# Successive substitutions in a nanobody against the RNA chaperone Hfq

## The target and its site

The target was the RNA chaperone Hfq from *Thermoanaerobaculum*, a small protein of a family that helps bacterial RNAs pair with one another. The sequence used may be one domain of the protein.

Target sequence: MENNQQKPSMDVQDSFLATLRREGKPVFVYLLTGKRLTGFIKRFDRYCLVVESHGQEHLVFKHAVASLCLARGEGEGGS

The site combined several kinds of surface. R22 and E23 closed a helix and led into the loop G24, K25 and P26. Strand residues F28, T38, F40 and L70 offered apolar or weakly polar surface, K42 and E52 supplied opposite charges, and the loop from A71 to E74 lay at one edge.

The binder was a nanobody, a single antibody domain whose three variable loops (CDRs) usually make most of the contacts.

Starting nanobody sequence: QVQLQESGGGLVQPGGSLRLSCAASGTILSDSALGWYRQAPGKERELVASIAIKGSLFYAESVEGRFTISRDNVKNTLYLQMNSLKPEDTAMYYCRDNTKGSWGQGTQVTVSS

This is the structural model for those sequences.
Amino acid sequence: MENNQQKPSMDVQDSFLATLRREGKPVFVYLLTGKRLTGFIKRFDRYCLVVESHGQEHLVFKHAVASLCLARGEGEGGS
Amino acid sequence: QVQLQESGGGLVQPGGSLRLSCAASGTILSDSALGWYRQAPGKERELVASIAIKGSLFYAESVEGRFTISRDNVKNTLYLQMNSLKPEDTAMYYCRDNTKGSWGQGTQVTVSS
């Protein structure tokens, strides 16, 4: 492993996905086809995400993803 | 041996309200991301609302402004307050511990005039 690691964007991607998975926050996954998945990141690697959308796991290839963001998380917090 | 038990479903008229409860045993809900899901006959199950481990909330567009998810850590219970109910809200409602993957048995909500 003699990579100079001058690509911080990979670290940003892993950190972003790992935080969302750990916290159980839902995401919108925008696919290049124009479709949007709403769900939870369960696992990921270099090439793929496993997104649980509406209780069903989807294997999503990262090269088919346009972007990924937090699903809208505004709440009143009425407790 | 996580167990989730929903209650509070029933028959209501359009515009009415219900509060669903999901009592948990064998797990501590404050340690988990939690969700309410629903499945109408002949349709796929859908996420309705969720609460992340640190408390941020999500609502499906179809219920935003009408439904409120909350958690009582002392009672170890998840709630869904459903206001301004519509016939299209008719479904079996399930609570889920999204972190551990556990499902409740479901409670029926029927909105009919």

Both chains were numbered sequentially. In the starting model, CDR2 ran along the target: I53 paired backbone to backbone with E23, K54 formed a salt bridge with the same residue, and F58 covered P26, F28, T38 and A71. In CDR3, R96 formed a salt bridge with E52, and N98 lay against F40. Structures and binding changes alike were computed with a prediction model; nothing was measured in the laboratory.

Each substitution below was made in the best design so far, called the template.

## F58→L

The first design replaced F58, near the end of CDR2, whose ring lay against target residues P26, F28, T38 and A71. Given F58→L, the variant was expected to fall short of the template in binding Hfq, so the template was kept. The model gave no reliable placement for L58. Leucine's smaller, non-aromatic side chain probably covered this patch less well.

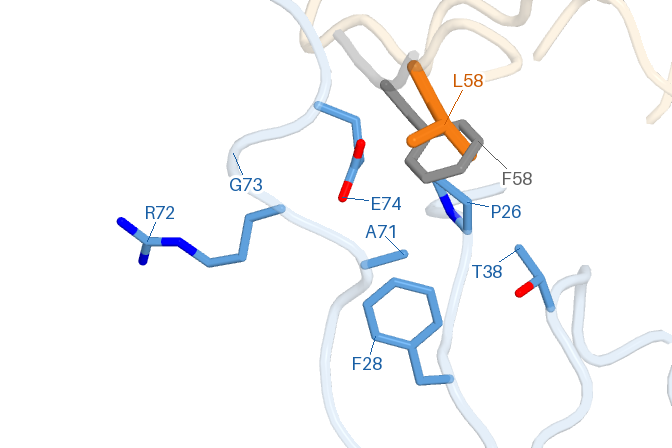
Close-up of F58→L, with the old side chain in gray, the new one in orange and target residues including P26, F28, T38 and A71 in blue. Only one of the repeated predictions is pictured each time, with dashes for its possible hydrogen bonds; the description keeps to bonds found in a majority of the models.

## G101→D

Residue 101 lay in CDR3, where glycine had no steady contact with the target. If tested, G101→D should come out ahead of the template, according to the prediction, and it became the new template. D101 formed a salt bridge with target K42, although it also sat near the like-charged E57. The new charge pair was the likeliest source of the gain. Elsewhere, F58 now touched R72, and R96 packed against E52.

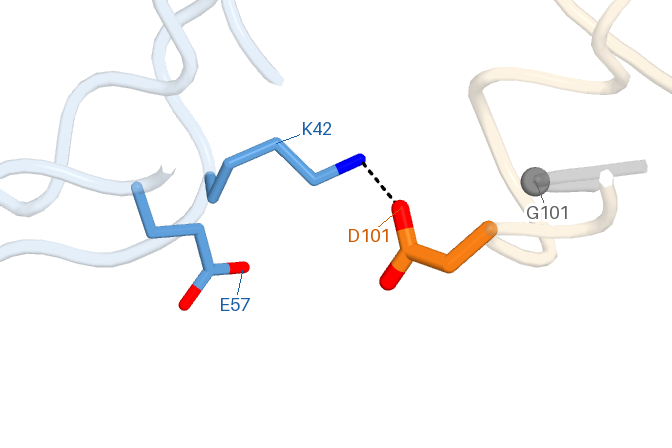
Close-up of G101→D with target residues K42 and E57.

## D101→A

The next design removed the acidic group at the same position, and with it the salt bridge to K42 and the proximity to E57. With D101→A installed, the binder was predicted to prove a far inferior one, and the template stood. A101 had no dependable modelled position. Alanine carries no charge to pair with K42, which plausibly accounts for much of the loss.

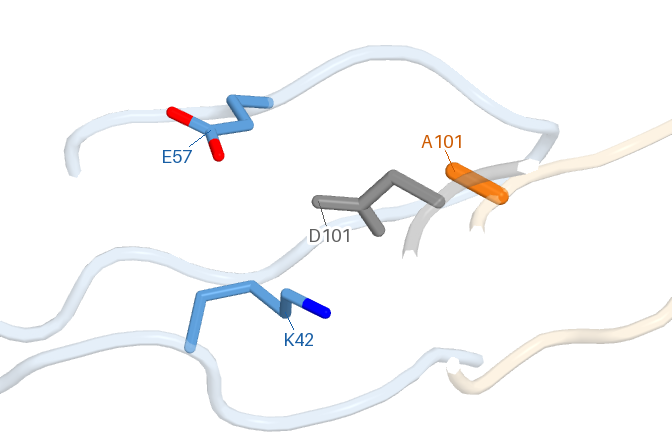
Close-up of D101→A with target residues K42 and E57.

## F58→T

F58 was then changed to threonine. In the current template, the phenylalanine packed against P26, A71 and R72. Given F58→T, the variant was expected to fall far short of the template in binding, which therefore remained in place. No trustworthy pose emerged for T58. Threonine is small and partly polar, and probably could not replace the apolar surface of the ring.

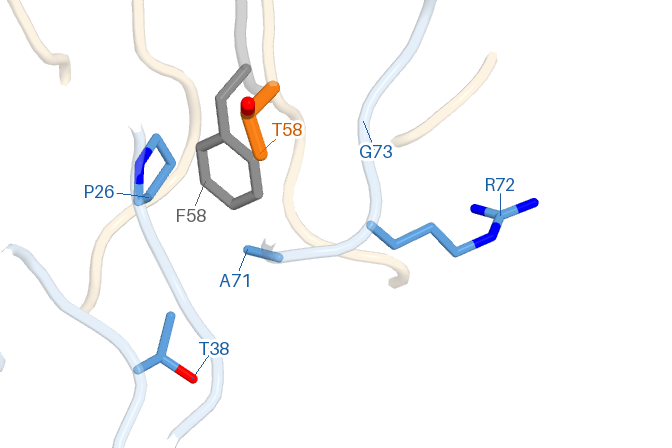
Close-up of F58→T with target residues P26, T38, A71, R72 and G73.

## S56→K

S56, in CDR2, made only marginal contact with target K25. If tested, S56→K should come out behind the template, the model indicated, and it was not carried forward. K56 did reach K25 and packed against it. Since both side chains are positively charged, the added contact was probably unfavorable.

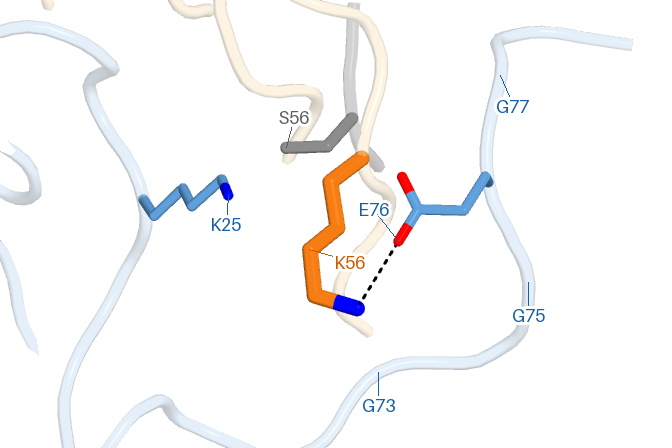
Close-up of S56→K with target residues K25, G73, G75, E76 and G77.

## A52→R

A52, also in CDR2, rested its small side chain against K25. With A52→R installed, the binder was predicted to prove far inferior, and the template was retained. The position of R52 could not be modelled with confidence. A long, positively charged side chain beside K25 would be expected to bring both crowding and repulsion.

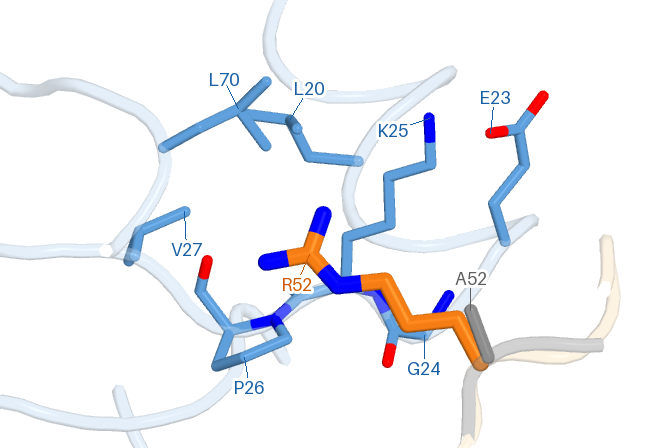
Close-up of A52→R, laid onto the earlier design's pose, with target residues including E23, G24, K25 and P26.

## I53→H

I53 lay in CDR2, where its backbone paired with that of E23 and its side chain packed against the same residue. Given I53→H, the variant was expected to bind less well than the template, which was left unchanged. H53 kept both contacts with E23, but R96 no longer packed against E52. That loss may have contributed, though the contacts at position 53 itself do not explain the result.

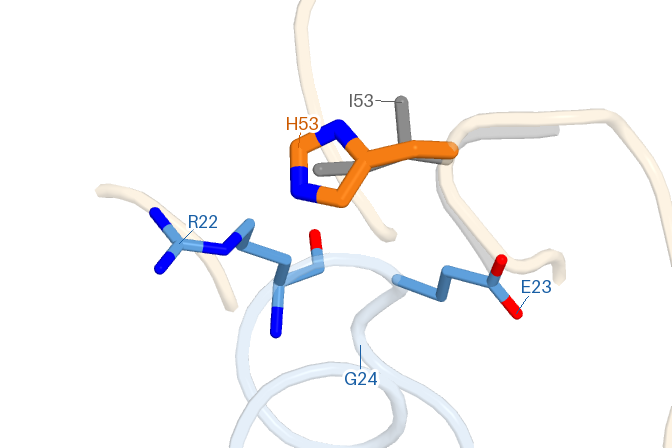
Close-up of I53→H with target residues R22, E23 and G24.

## I53→Y

Tyrosine was tried at the same position, again replacing an isoleucine that held E23 through backbone pairing and packing. If tested, I53→Y should come out behind the template, by the model's estimate, and it was set aside. Y53 preserved both interactions. The listed contacts therefore offer no explanation for the decline.

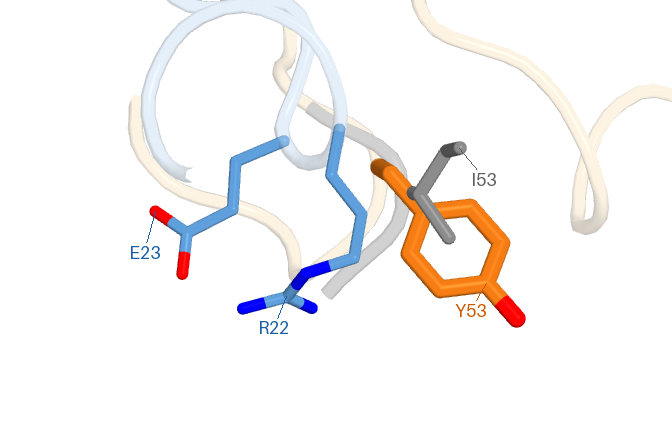
Close-up of I53→Y with target residues R22 and E23.

## S50→P

S50, at the start of CDR2, packed against target F40. With S50→P installed, the binder was predicted to prove inferior, and the template did not change. P50 touched P26 as well as F40, while F58 gained contact with F28 and T38. The extra contacts do not account for a weaker prediction; proline's restriction of the backbone may have carried a cost.

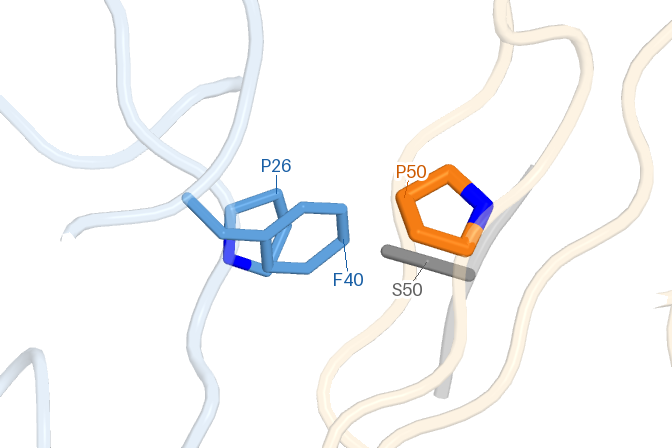
Close-up of S50→P with target residues P26 and F40.

## A33→P

A33, in CDR1, packed against target G24. Given A33→P, the variant was expected to fall far short of the template in binding, and the substitution was dropped. P33 had no reliable modelled placement. Proline's rigid ring may have disturbed the local shape of the loop.

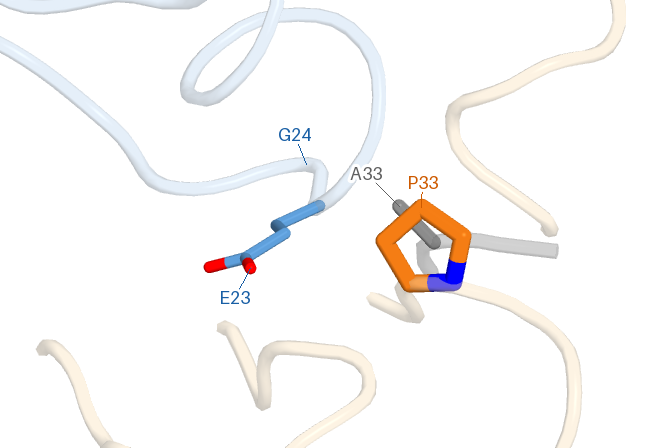
Close-up of A33→P with target residues E23 and G24.

## Y59→R

Y59, at the end of CDR2, only grazed R72 and G73. If tested, Y59→R should come out level with the template, the model suggested, so the tyrosine was kept. R59 packed against E74 and formed a salt bridge with it. Any benefit from this charge pair may have been offset by the nearby positive charge of R72.

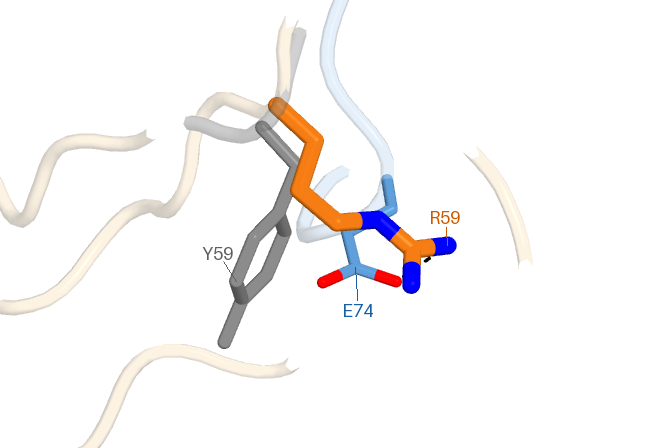
Close-up of Y59→R with target residue E74.

## N98→S

N98, in CDR3, packed against F40, and its backbone hydrogen-bonded to K42. With N98→S installed, the binder was predicted to prove inferior, and asparagine was retained. S98 kept the backbone bond but lost the contact with F40, probably because its side chain is shorter. R96 also stopped packing against E52, and D101 lay near E52 instead of E57, so the loss may not have been purely local.

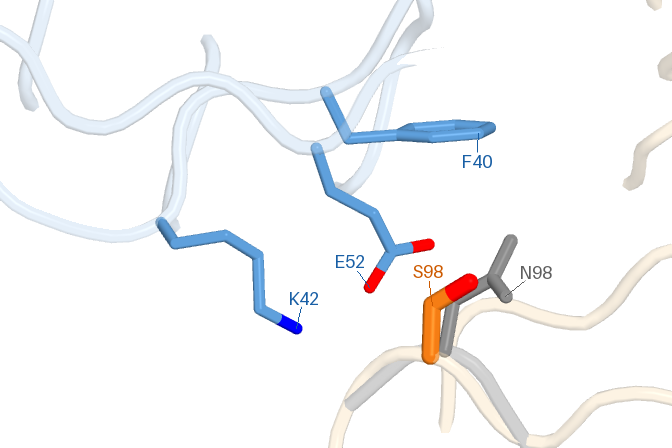
Close-up of N98→S with target residues F40, K42 and E52.

## K54→Y

K54, in CDR2, formed a salt bridge with E23. Given K54→Y, the variant was expected to bind less well than the template, which was kept. Y54 still packed against E23, but it could not replace the charge pair, and this is the likeliest reason for the decline. Elsewhere, the binder's E64 came close to the like-charged E74.

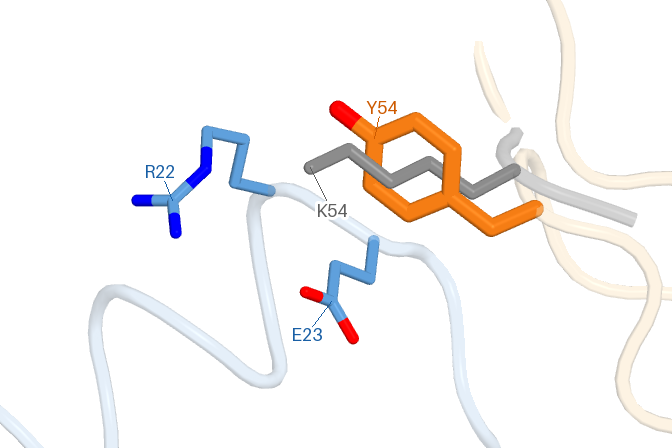
Close-up of K54→Y with target residues R22 and E23.

## N98→H

Histidine was next placed at position 98, where asparagine packed against F40 and its backbone bonded to K42. If tested, N98→H should come out ahead of the template, according to the prediction, and it became the new template. H98 kept both contacts. Its aromatic ring may have suited F40 better than asparagine's amide did. The side chain of R45 also gained a hydrogen bond to the backbone of G55, while R96 lost its packing against E52 and D101 shifted from near E57 to near E52.

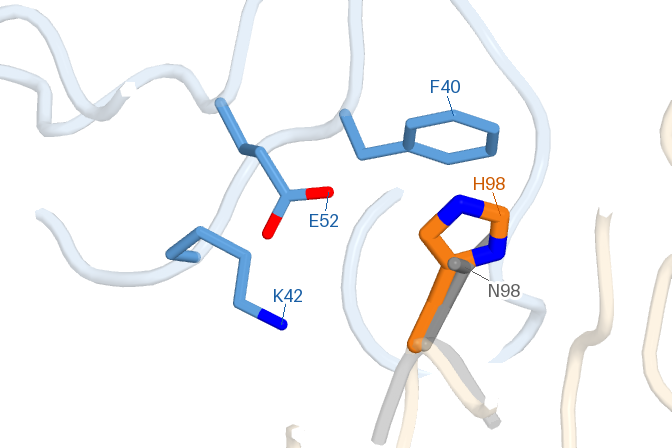
Close-up of N98→H with target residues F40, K42 and E52.

## L57→M

L57, in CDR2, touched E76 and G77 only lightly in this template. With L57→M installed, the binder was predicted to prove equivalent, and leucine was kept. M57 made no steady contact, and the R45 bond to G55 was lost. The side chain at 57 probably contributed little here.

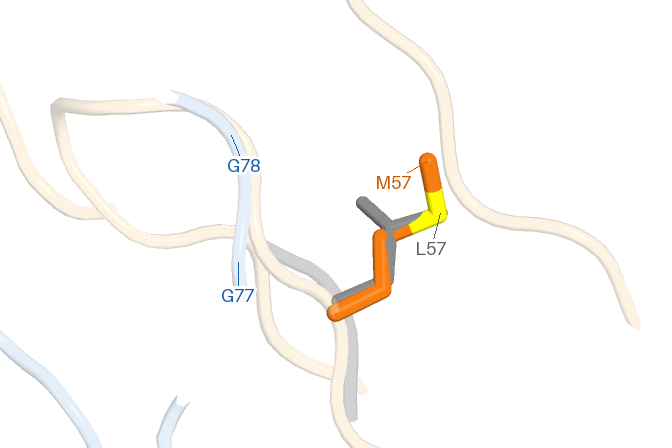
Close-up of L57→M with target residues G77 and G78.

## F58→W

F58 still packed against P26, A71 and R72 when tryptophan was tried in its place. Given F58→W, the variant was expected to fall short of the template in binding, and it was not adopted. W58 kept those contacts and added T38. Contact alone does not explain the result; the larger ring system may have fitted less comfortably.

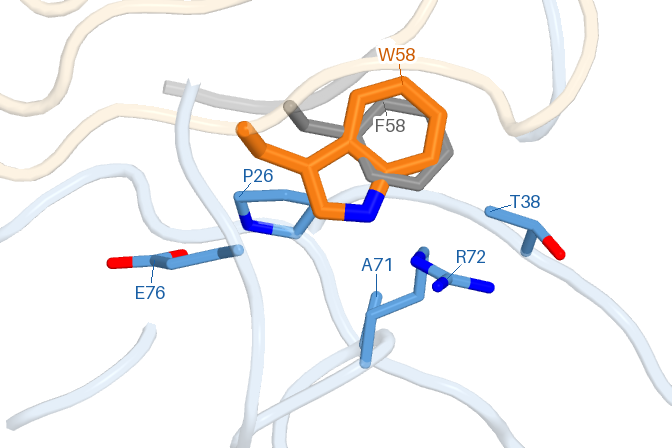
Close-up of F58→W with target residues P26, T38, A71, R72 and E76.

## S56→Y

Position 56 was revisited with tyrosine, replacing a serine that scarcely met K25. If tested, S56→Y should come out ahead of the template, the model indicated, and it was carried forward as the new template. Y56 packed against K25, P26 and L70, and its side chain hydrogen-bonded to the backbone of A71. A large side chain both aromatic and polar probably suited this mixed surface.

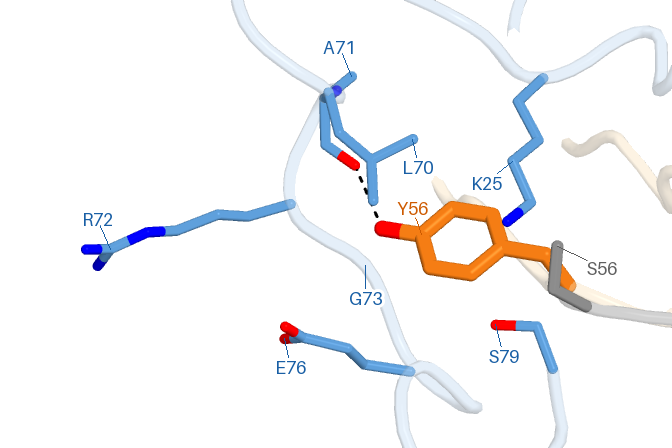
Close-up of S56→Y with target residues including K25, L70, A71 and R72.

## F58→L beside Y56

Leucine was tried again at position 58, where phenylalanine now packed against P26, T38, A71 and R72. With F58→L installed, the binder was predicted to prove equivalent to the template, which was kept. L58 lost only the contact with T38. Y56, which also covered P26, may have made the ring at 58 less critical than before.

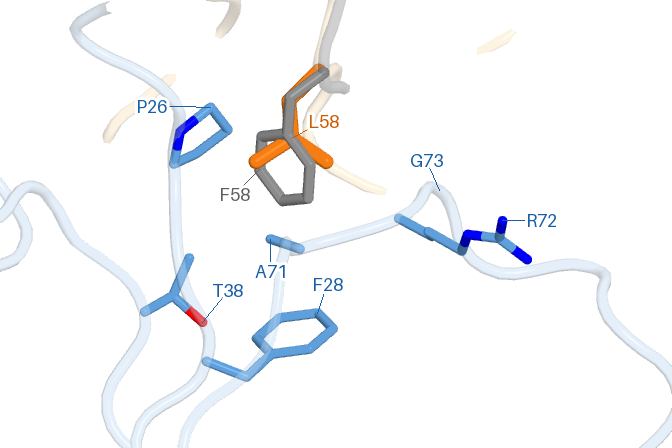
Close-up of F58→L with target residues P26, F28, T38, A71, R72 and G73.

## F58→Y

Tyrosine then replaced the same phenylalanine, with its contacts to P26, T38, A71 and R72. Given F58→Y, the variant was expected to equal the template in binding, and F58 was retained. Y58 kept every one of these contacts and added F28. The aromatic ring was preserved, so the extra hydroxyl probably made little net difference.

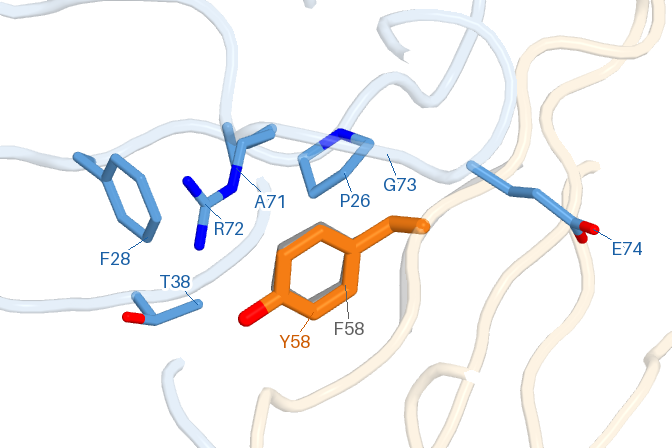
Close-up of F58→Y with target residues including P26, F28, T38, A71 and R72.

## The resulting design

The best design overall was the template carrying G101→D, N98→H and S56→Y. It was predicted to bind far better than the starting nanobody, with a confidently modelled interface.

Final nanobody sequence: QVQLQESGGGLVQPGGSLRLSCAASGTILSDSALGWYRQAPGKERELVASIAIKGYLFYAESVEGRFTISRDNVKNTLYLQMNSLKPEDTAMYYCRDHTKDSWGQGTQVTVSS

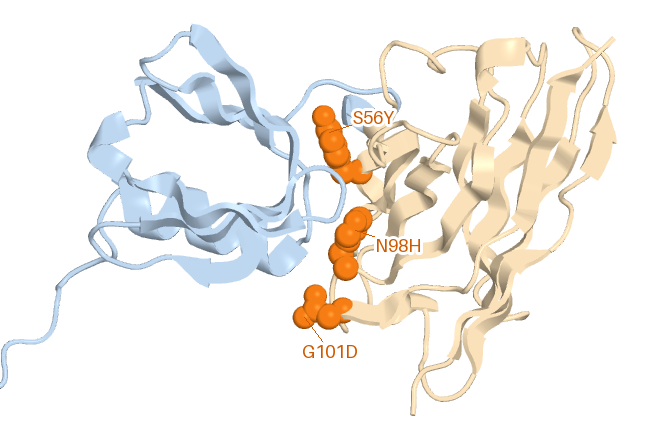
The whole final complex, with the target in pale blue, the binder in pale orange and the side chains that differ from the start as orange spheres.

## What this target wants from a binder

The predictions favor an acidic side chain at binder position 101, facing K42, and a lysine at 54, facing E23. Removing either charge was predicted to weaken binding, severely at 101. Charge did not help everywhere: lysine at 56 and arginine at 52 both lay beside K25 and were disfavored, while arginine at 59 gained a salt bridge with E74 without a predicted benefit.

Against F40, the predictions ranked histidine at 98 above asparagine, and asparagine above serine, although contacts elsewhere shifted too. At 56, they favored tyrosine, which covered K25, P26 and L70 and bonded to the backbone of A71.

Position 58 wants a sizeable apolar or aromatic side chain over P26 and A71. Phenylalanine served throughout, and tyrosine matched it in the last template. Leucine did so only there, having been disfavored at the start. Threonine was strongly disfavored and tryptophan moderately so.

Positions 33 and 52 appear to need small side chains, but proline is best avoided at 33, as it is at 50. Isoleucine remained the preferred choice at 53, for reasons the contacts do not reveal. Position 57 tolerated methionine and seems a less promising place to seek gains.